Editing a nanobody against a DUF3067 family protein

A tyrosine sits on a helix of the target, a DUF3067 family protein from Trebouxiophyceae, beside a hydrophobic patch and a strand.

Target sequence: MEKARLRLSRTFETPSISGQELRDLIVEKWGRSYDTRLHKRGQRMYLQIMWKFLEQRSFHLNENEYQAQLDAVAEYLTLWRVGPTVRAAIRSAPPRGPGYTGGGGARAVSIPLDVQVDGARSGEWDSF

Starting nanobody: EVQLVESGGGLVQAGGSLRLSCVASGITIKLHFMAWYRQPPGNERDWVATIVDDTIKYADSVKGRFTVSRDNAKNTLYLQMNSLEPEDTATYYCWDYTFDIWGQGTLVTVSS

Structures and outcomes here all come from prediction, with nothing measured in an assay. Numbering runs sequentially along each chain, without an antibody scheme. Every edit is made to the nanobody, and each variant is compared with the template, the best design so far.

Q: In CDR3, T98 hydrogen-bonds to target Q69 and the L38 backbone, while F99 rests against target L38, M45, Y76 and W80. What follows from T to F at position 98 with F to V at position 99?

A: Predicted affinity is much lower, and no reliable complex emerges. Crowding at 98 or lost hydrophobic contact at 99 could be responsible.

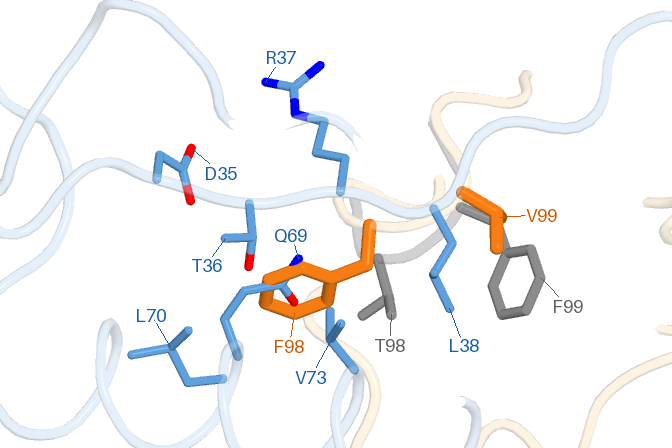
Phenylalanine 98 and valine 99 are overlaid on the template's pose near target L38, Q69 and V73, with old side chains gray, new ones orange and target residues blue. Each close-up shows one of several predicted models, with close polar atoms joined by dashes; a bond that most other predictions lack is treated as absent in the text.

Q: Binder Y97 hydrogen-bonds to target D35 and H60 and also touches R37, L61 and Q69. What about Y to E at position 97?

A: This is expected to reduce affinity sharply. The binding mode becomes uncertain, plausibly because glutamate and target D35 repel.

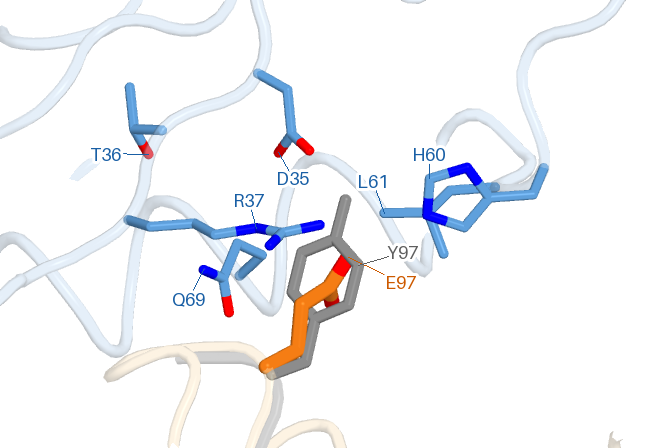
Glutamate 97 is overlaid on the template's pose near target D35, R37 and H60.

Q: Does T to S at position 98, keeping a hydroxyl where threonine bonds to target Q69, matter?

A: Predicted affinity falls steeply, leaving no dependable pose. Threonine's methyl group may supply packing or help shape the backbone.

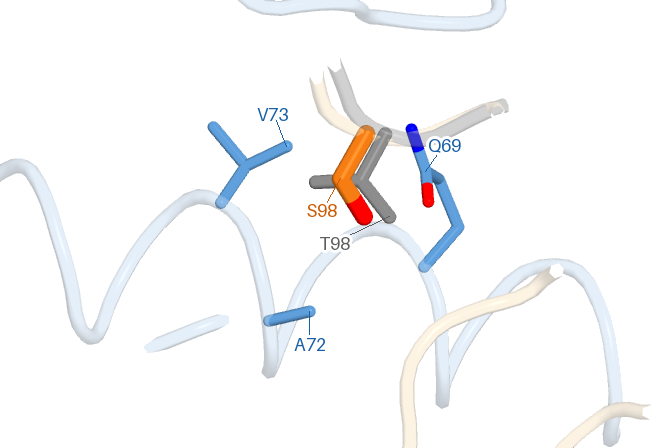
Serine 98 is overlaid on the template's pose beside target Q69, A72 and V73.

Q: How does Y to R at position 97 fare, replacing the ring that bonds to target D35 and H60?

A: It is expected to enhance affinity and becomes the template. Arginine forms a salt bridge with target D35 and still leans on L61, so charge pairing probably helps.

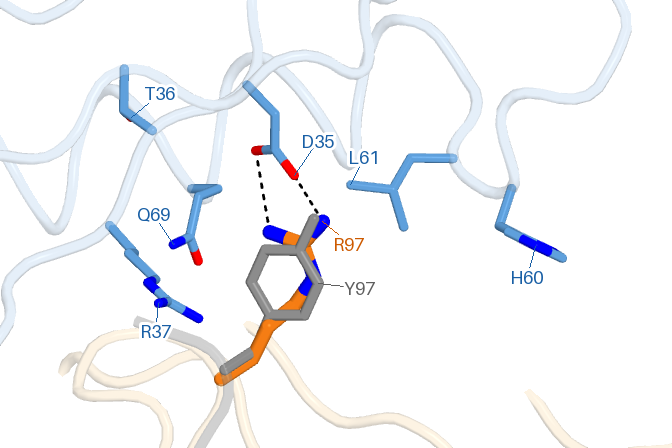
Arginine 97 is shown with target D35, H60 and L61.

Q: Binder T98 now touches target A72 as well as L38 and Q69. What does T to F at position 98 do alone?

A: Predicted affinity is far lower, with no trustworthy placement. A ring may be too bulky between the target's strand and helix.

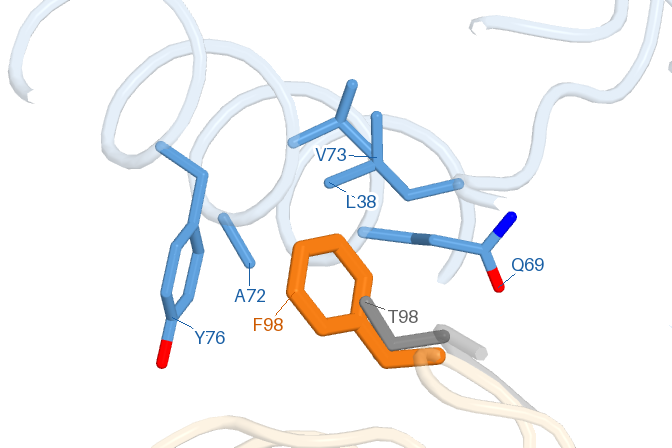
Phenylalanine 98 is shown with target L38, A72 and Y76.

Q: And T to H at position 98, putting a smaller, polar ring by target L38, Q69 and A72?

A: This too is expected to reduce affinity greatly. The complex is poorly defined, suggesting that rings fit badly here.

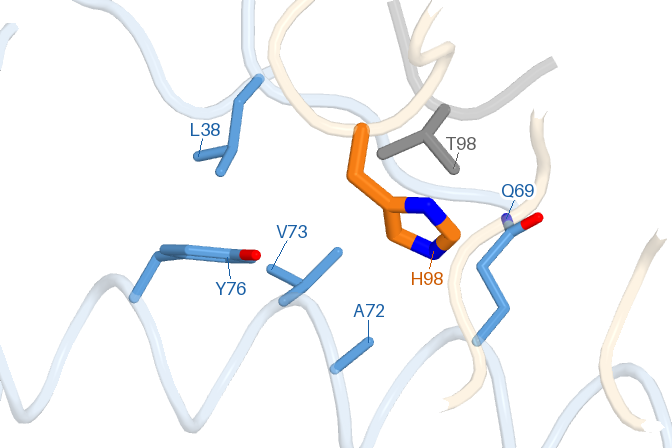
Histidine 98 is shown with target L38, Q69 and A72.

Q: In CDR1, K30 has no lasting target contact, while F33 lies against target L61, E65 and Q69. What comes of K to T at position 30 with F to Y at position 33?

A: Predicted affinity is lower. T30 makes no lasting contact either, and Y33 keeps only target L61, although binder I27 gains target Y76. Lost packing may explain it, but neither edit is isolated.

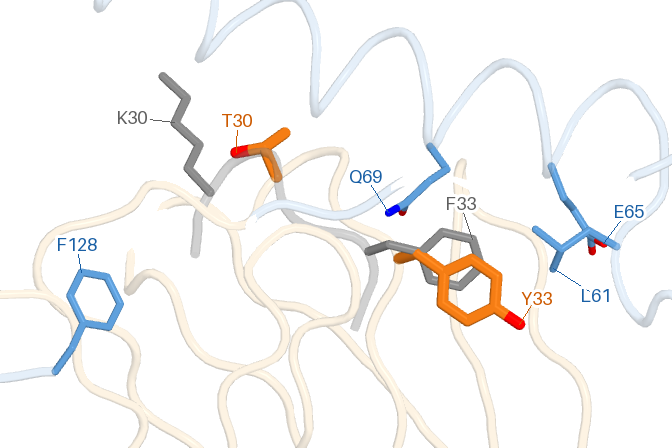
The variant with threonine 30 and tyrosine 33 is shown near target L61, E65 and Q69.

Q: Binder R97 pairs with target D35 and touches L61. What happens with R to S at position 97?

A: Expected affinity drops heavily, and the pose is unresolved. Serine lacks the charge, and probably the reach, to replace arginine.

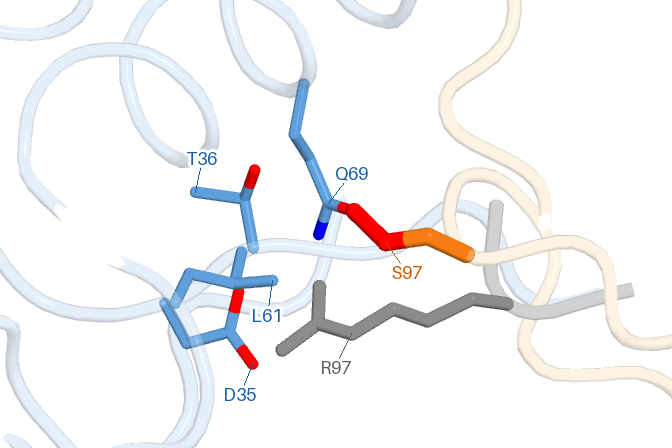
Serine 97 is shown with target D35, L61 and Q69.

Q: What about F to W at position 33, enlarging the ring against target L61, E65 and Q69?

A: The edit is expected to reduce affinity. Tryptophan trades that packing for target H60 and a backbone hydrogen bond to Q69, while binder R97 gains target R37. Phenylalanine seems the closer fit.

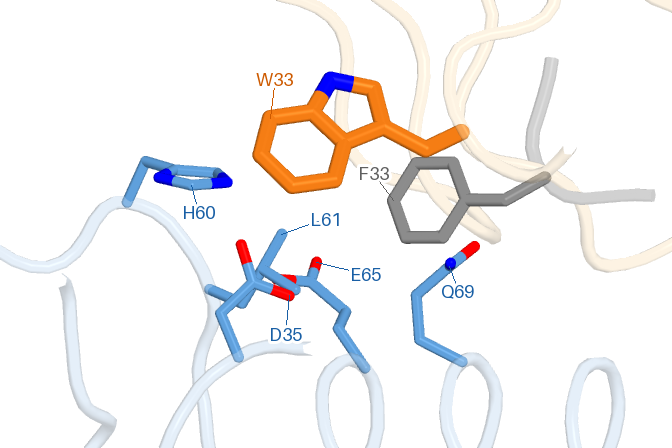
Tryptophan 33 is shown with target H60, L61 and Q69.

Q: What does T to I at position 98 do, removing the hydroxyl from the residue that meets target L38, Q69 and A72?

A: Predicted affinity is higher, and this becomes the template. Isoleucine keeps the backbone bond to target L38 and nestles against Q69, A72 and Y76, while binder R97 now hydrogen-bonds to target Q69. Isoleucine branches like threonine and likely fills the space better.

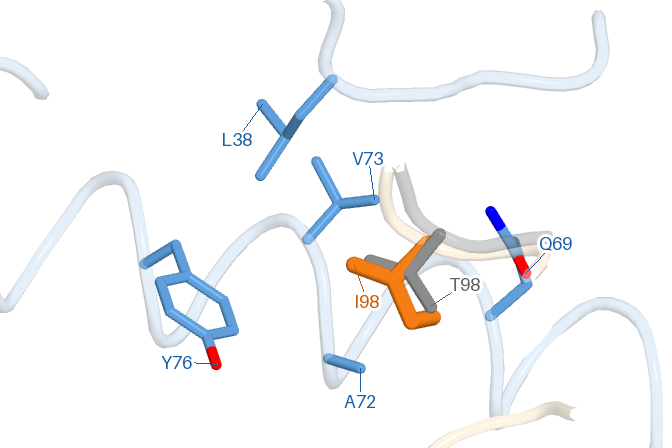
Isoleucine 98 is shown with target L38, Q69, A72 and Y76.

Q: In CDR2, V52 only grazes target E65 and A68. How does V to Y at position 52 fare?

A: Predicted affinity is essentially unchanged, so the template stays. Tyrosine settles against both residues, apparently to little benefit.

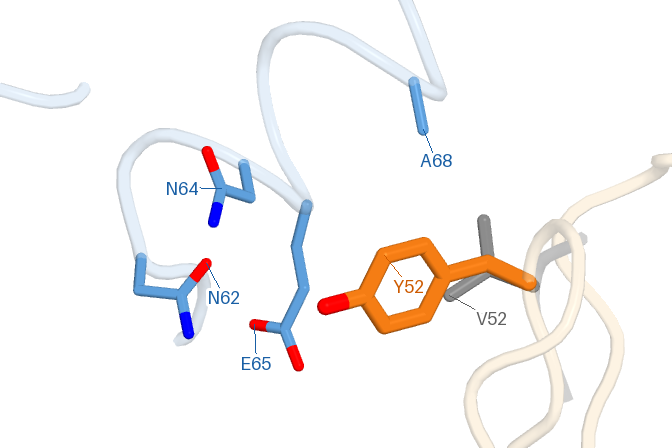
Tyrosine 52 is shown with target E65 and A68.

Q: Binder F99 sits among target L38, M45, Y76, W80 and, in this template, W125. What about F to W at position 99?

A: Predicted affinity is much lower. Tryptophan keeps all but W125 and hydrogen-bonds to target Y76. Binder F33 and I98 gain contacts, while R97 loses its backbone bond to target Q69. These shifts hardly explain so large a drop, though the bigger ring may strain the fit.

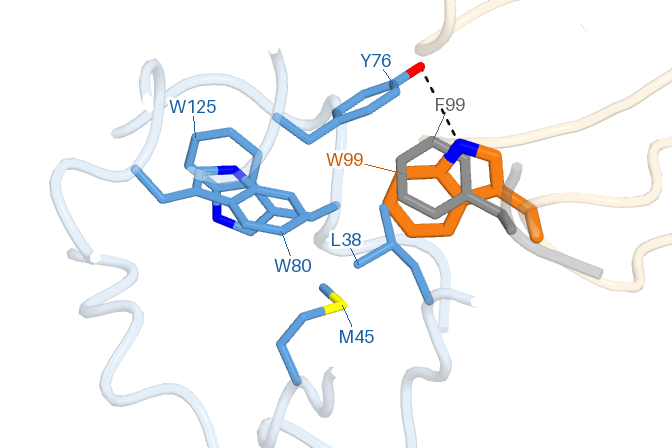
Tryptophan 99 is shown with target L38, M45, Y76 and W80.

Q: Binder V52 skims target E65 and A68, and R97 engages target D35, H60, L61 and Q69. What follows from V to D at position 52 with R to K at position 97?

A: The pair is expected to reduce affinity. D52 bonds to target Q69 but approaches the like-charged E65. K97 keeps target D35 and L61 and bonds to the T36 backbone, but loses H60 and Q69. Either edit could be responsible.

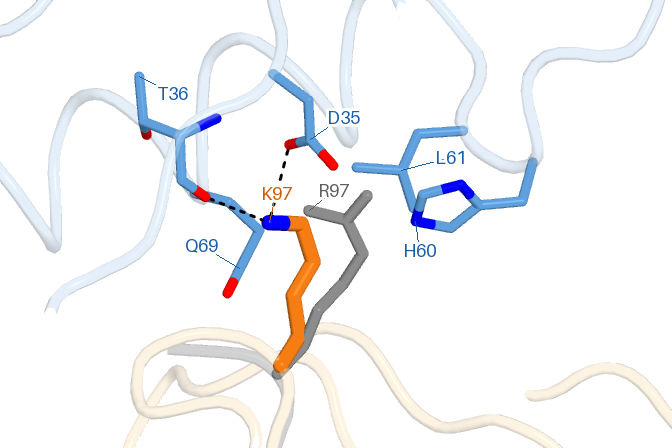
Lysine 97 is shown with target D35, T36 and L61.

Q: Binder I29 has no stable target contact, and D53 just brushes target A68. What comes of I to G at position 29 with D to N at position 53?

A: Predicted affinity is much higher, and both edits enter the template. Neither residue gains contacts, but CDR1 does: I27 and the K30 backbone meet target Y76, while H32 gains target A72 and loses its hydrogen bond to Y76. Glycine may let the loop resettle, or removing a negative charge may suit the acidic helix; the effects cannot be separated.

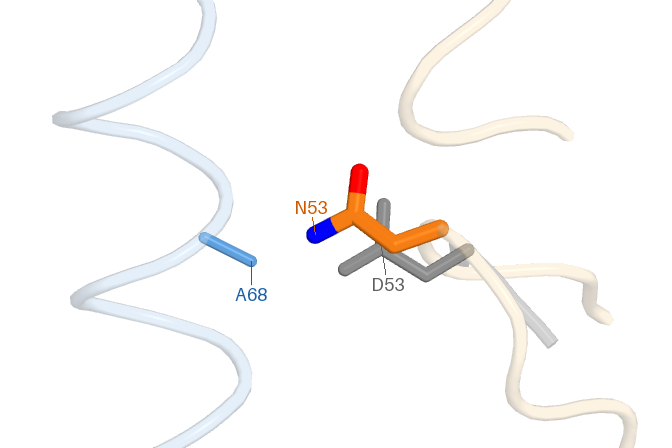
Asparagine 53 is shown with target A68.

Q: The binder's T28 backbone bonds to target Y76, and I98 lies against target L38, Q69, A72 and Y76. What about T to V at position 28 with I to D at position 98?

A: Together they are expected to reduce affinity severely, and no convincing pose remains. Burying aspartate in a largely hydrophobic space is a likely cost, though valine may contribute.

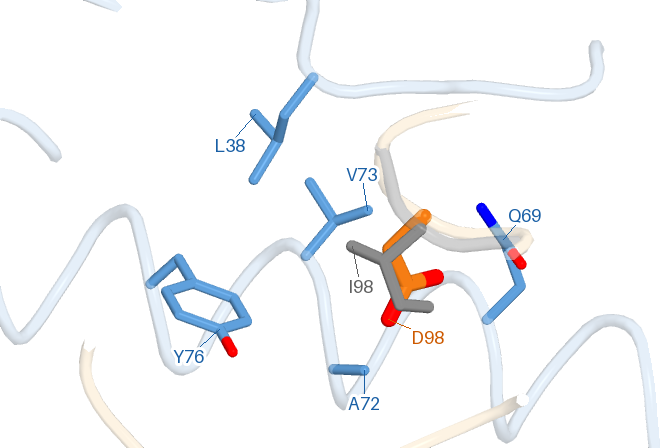
Aspartate 98 is overlaid on the template's pose near target L38, A72 and Y76.

Q: Binder R97 contacts target D35, H60, L61 and Q69. What does R to Y at position 97, restoring the starting residue, do?

A: Predicted affinity is far lower. Tyrosine hydrogen-bonds to target D35, R37 and H60 and packs broadly, but the salt bridge disappears, as does binder F33's contact with target E65. Charge pairing seems to outweigh broad contact.

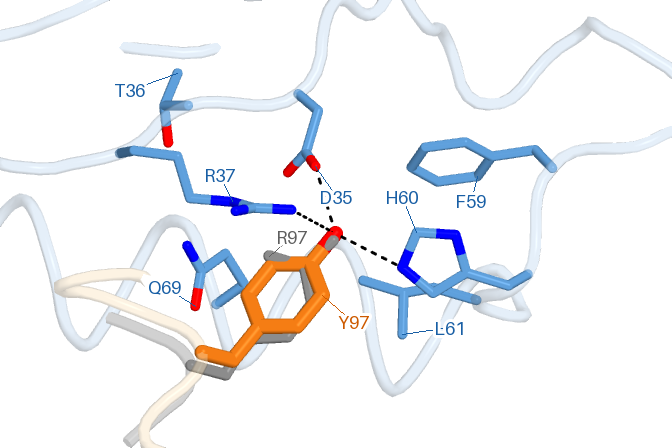
Tyrosine 97 is shown with target D35, R37, H60 and L61.

The best design carries G29, N53, R97 and I98. Its interface is confidently modelled, and its predicted affinity is much higher than the starting nanobody's.

Final sequence: EVQLVESGGGLVQAGGSLRLSCVASGITGKLHFMAWYRQPPGNERDWVATIVNDTIKYADSVKGRFTVSRDNAKNTLYLQMNSLEPEDTATYYCWDRIFDIWGQGTLVTVSS

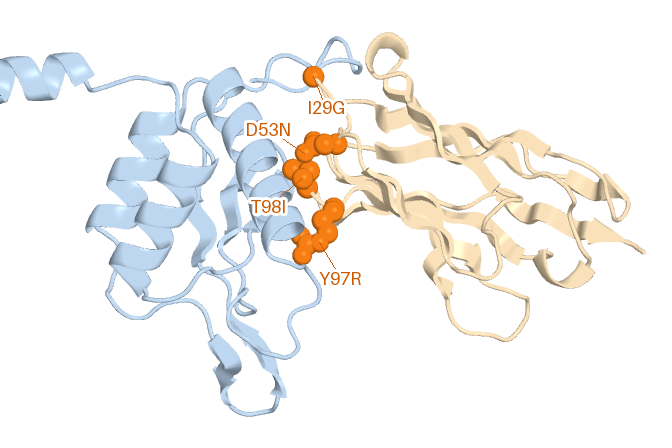
The final complex has the target in pale blue, the binder in pale orange and side chains that differ from the start as orange spheres.

For this target, the predictions favor an interface centered on CDR3: arginine at 97 to pair with target D35, isoleucine at 98 between the target's L38 strand and helix, and phenylalanine at 99 against target L38, M45, Y76 and W80. They also favor phenylalanine at 33, and G29 with N53 as a pair, accompanied by closer CDR1 contact with target Y76. Binder K57 and D100 form salt bridges with target E65 and R37, but neither is tested. The predictions disfavor glutamate, serine or tyrosine at 97, rings or serine at 98, and tryptophan at 33 or 99. Aspartate at 52 or 98 is suspect, though each appears only alongside another edit.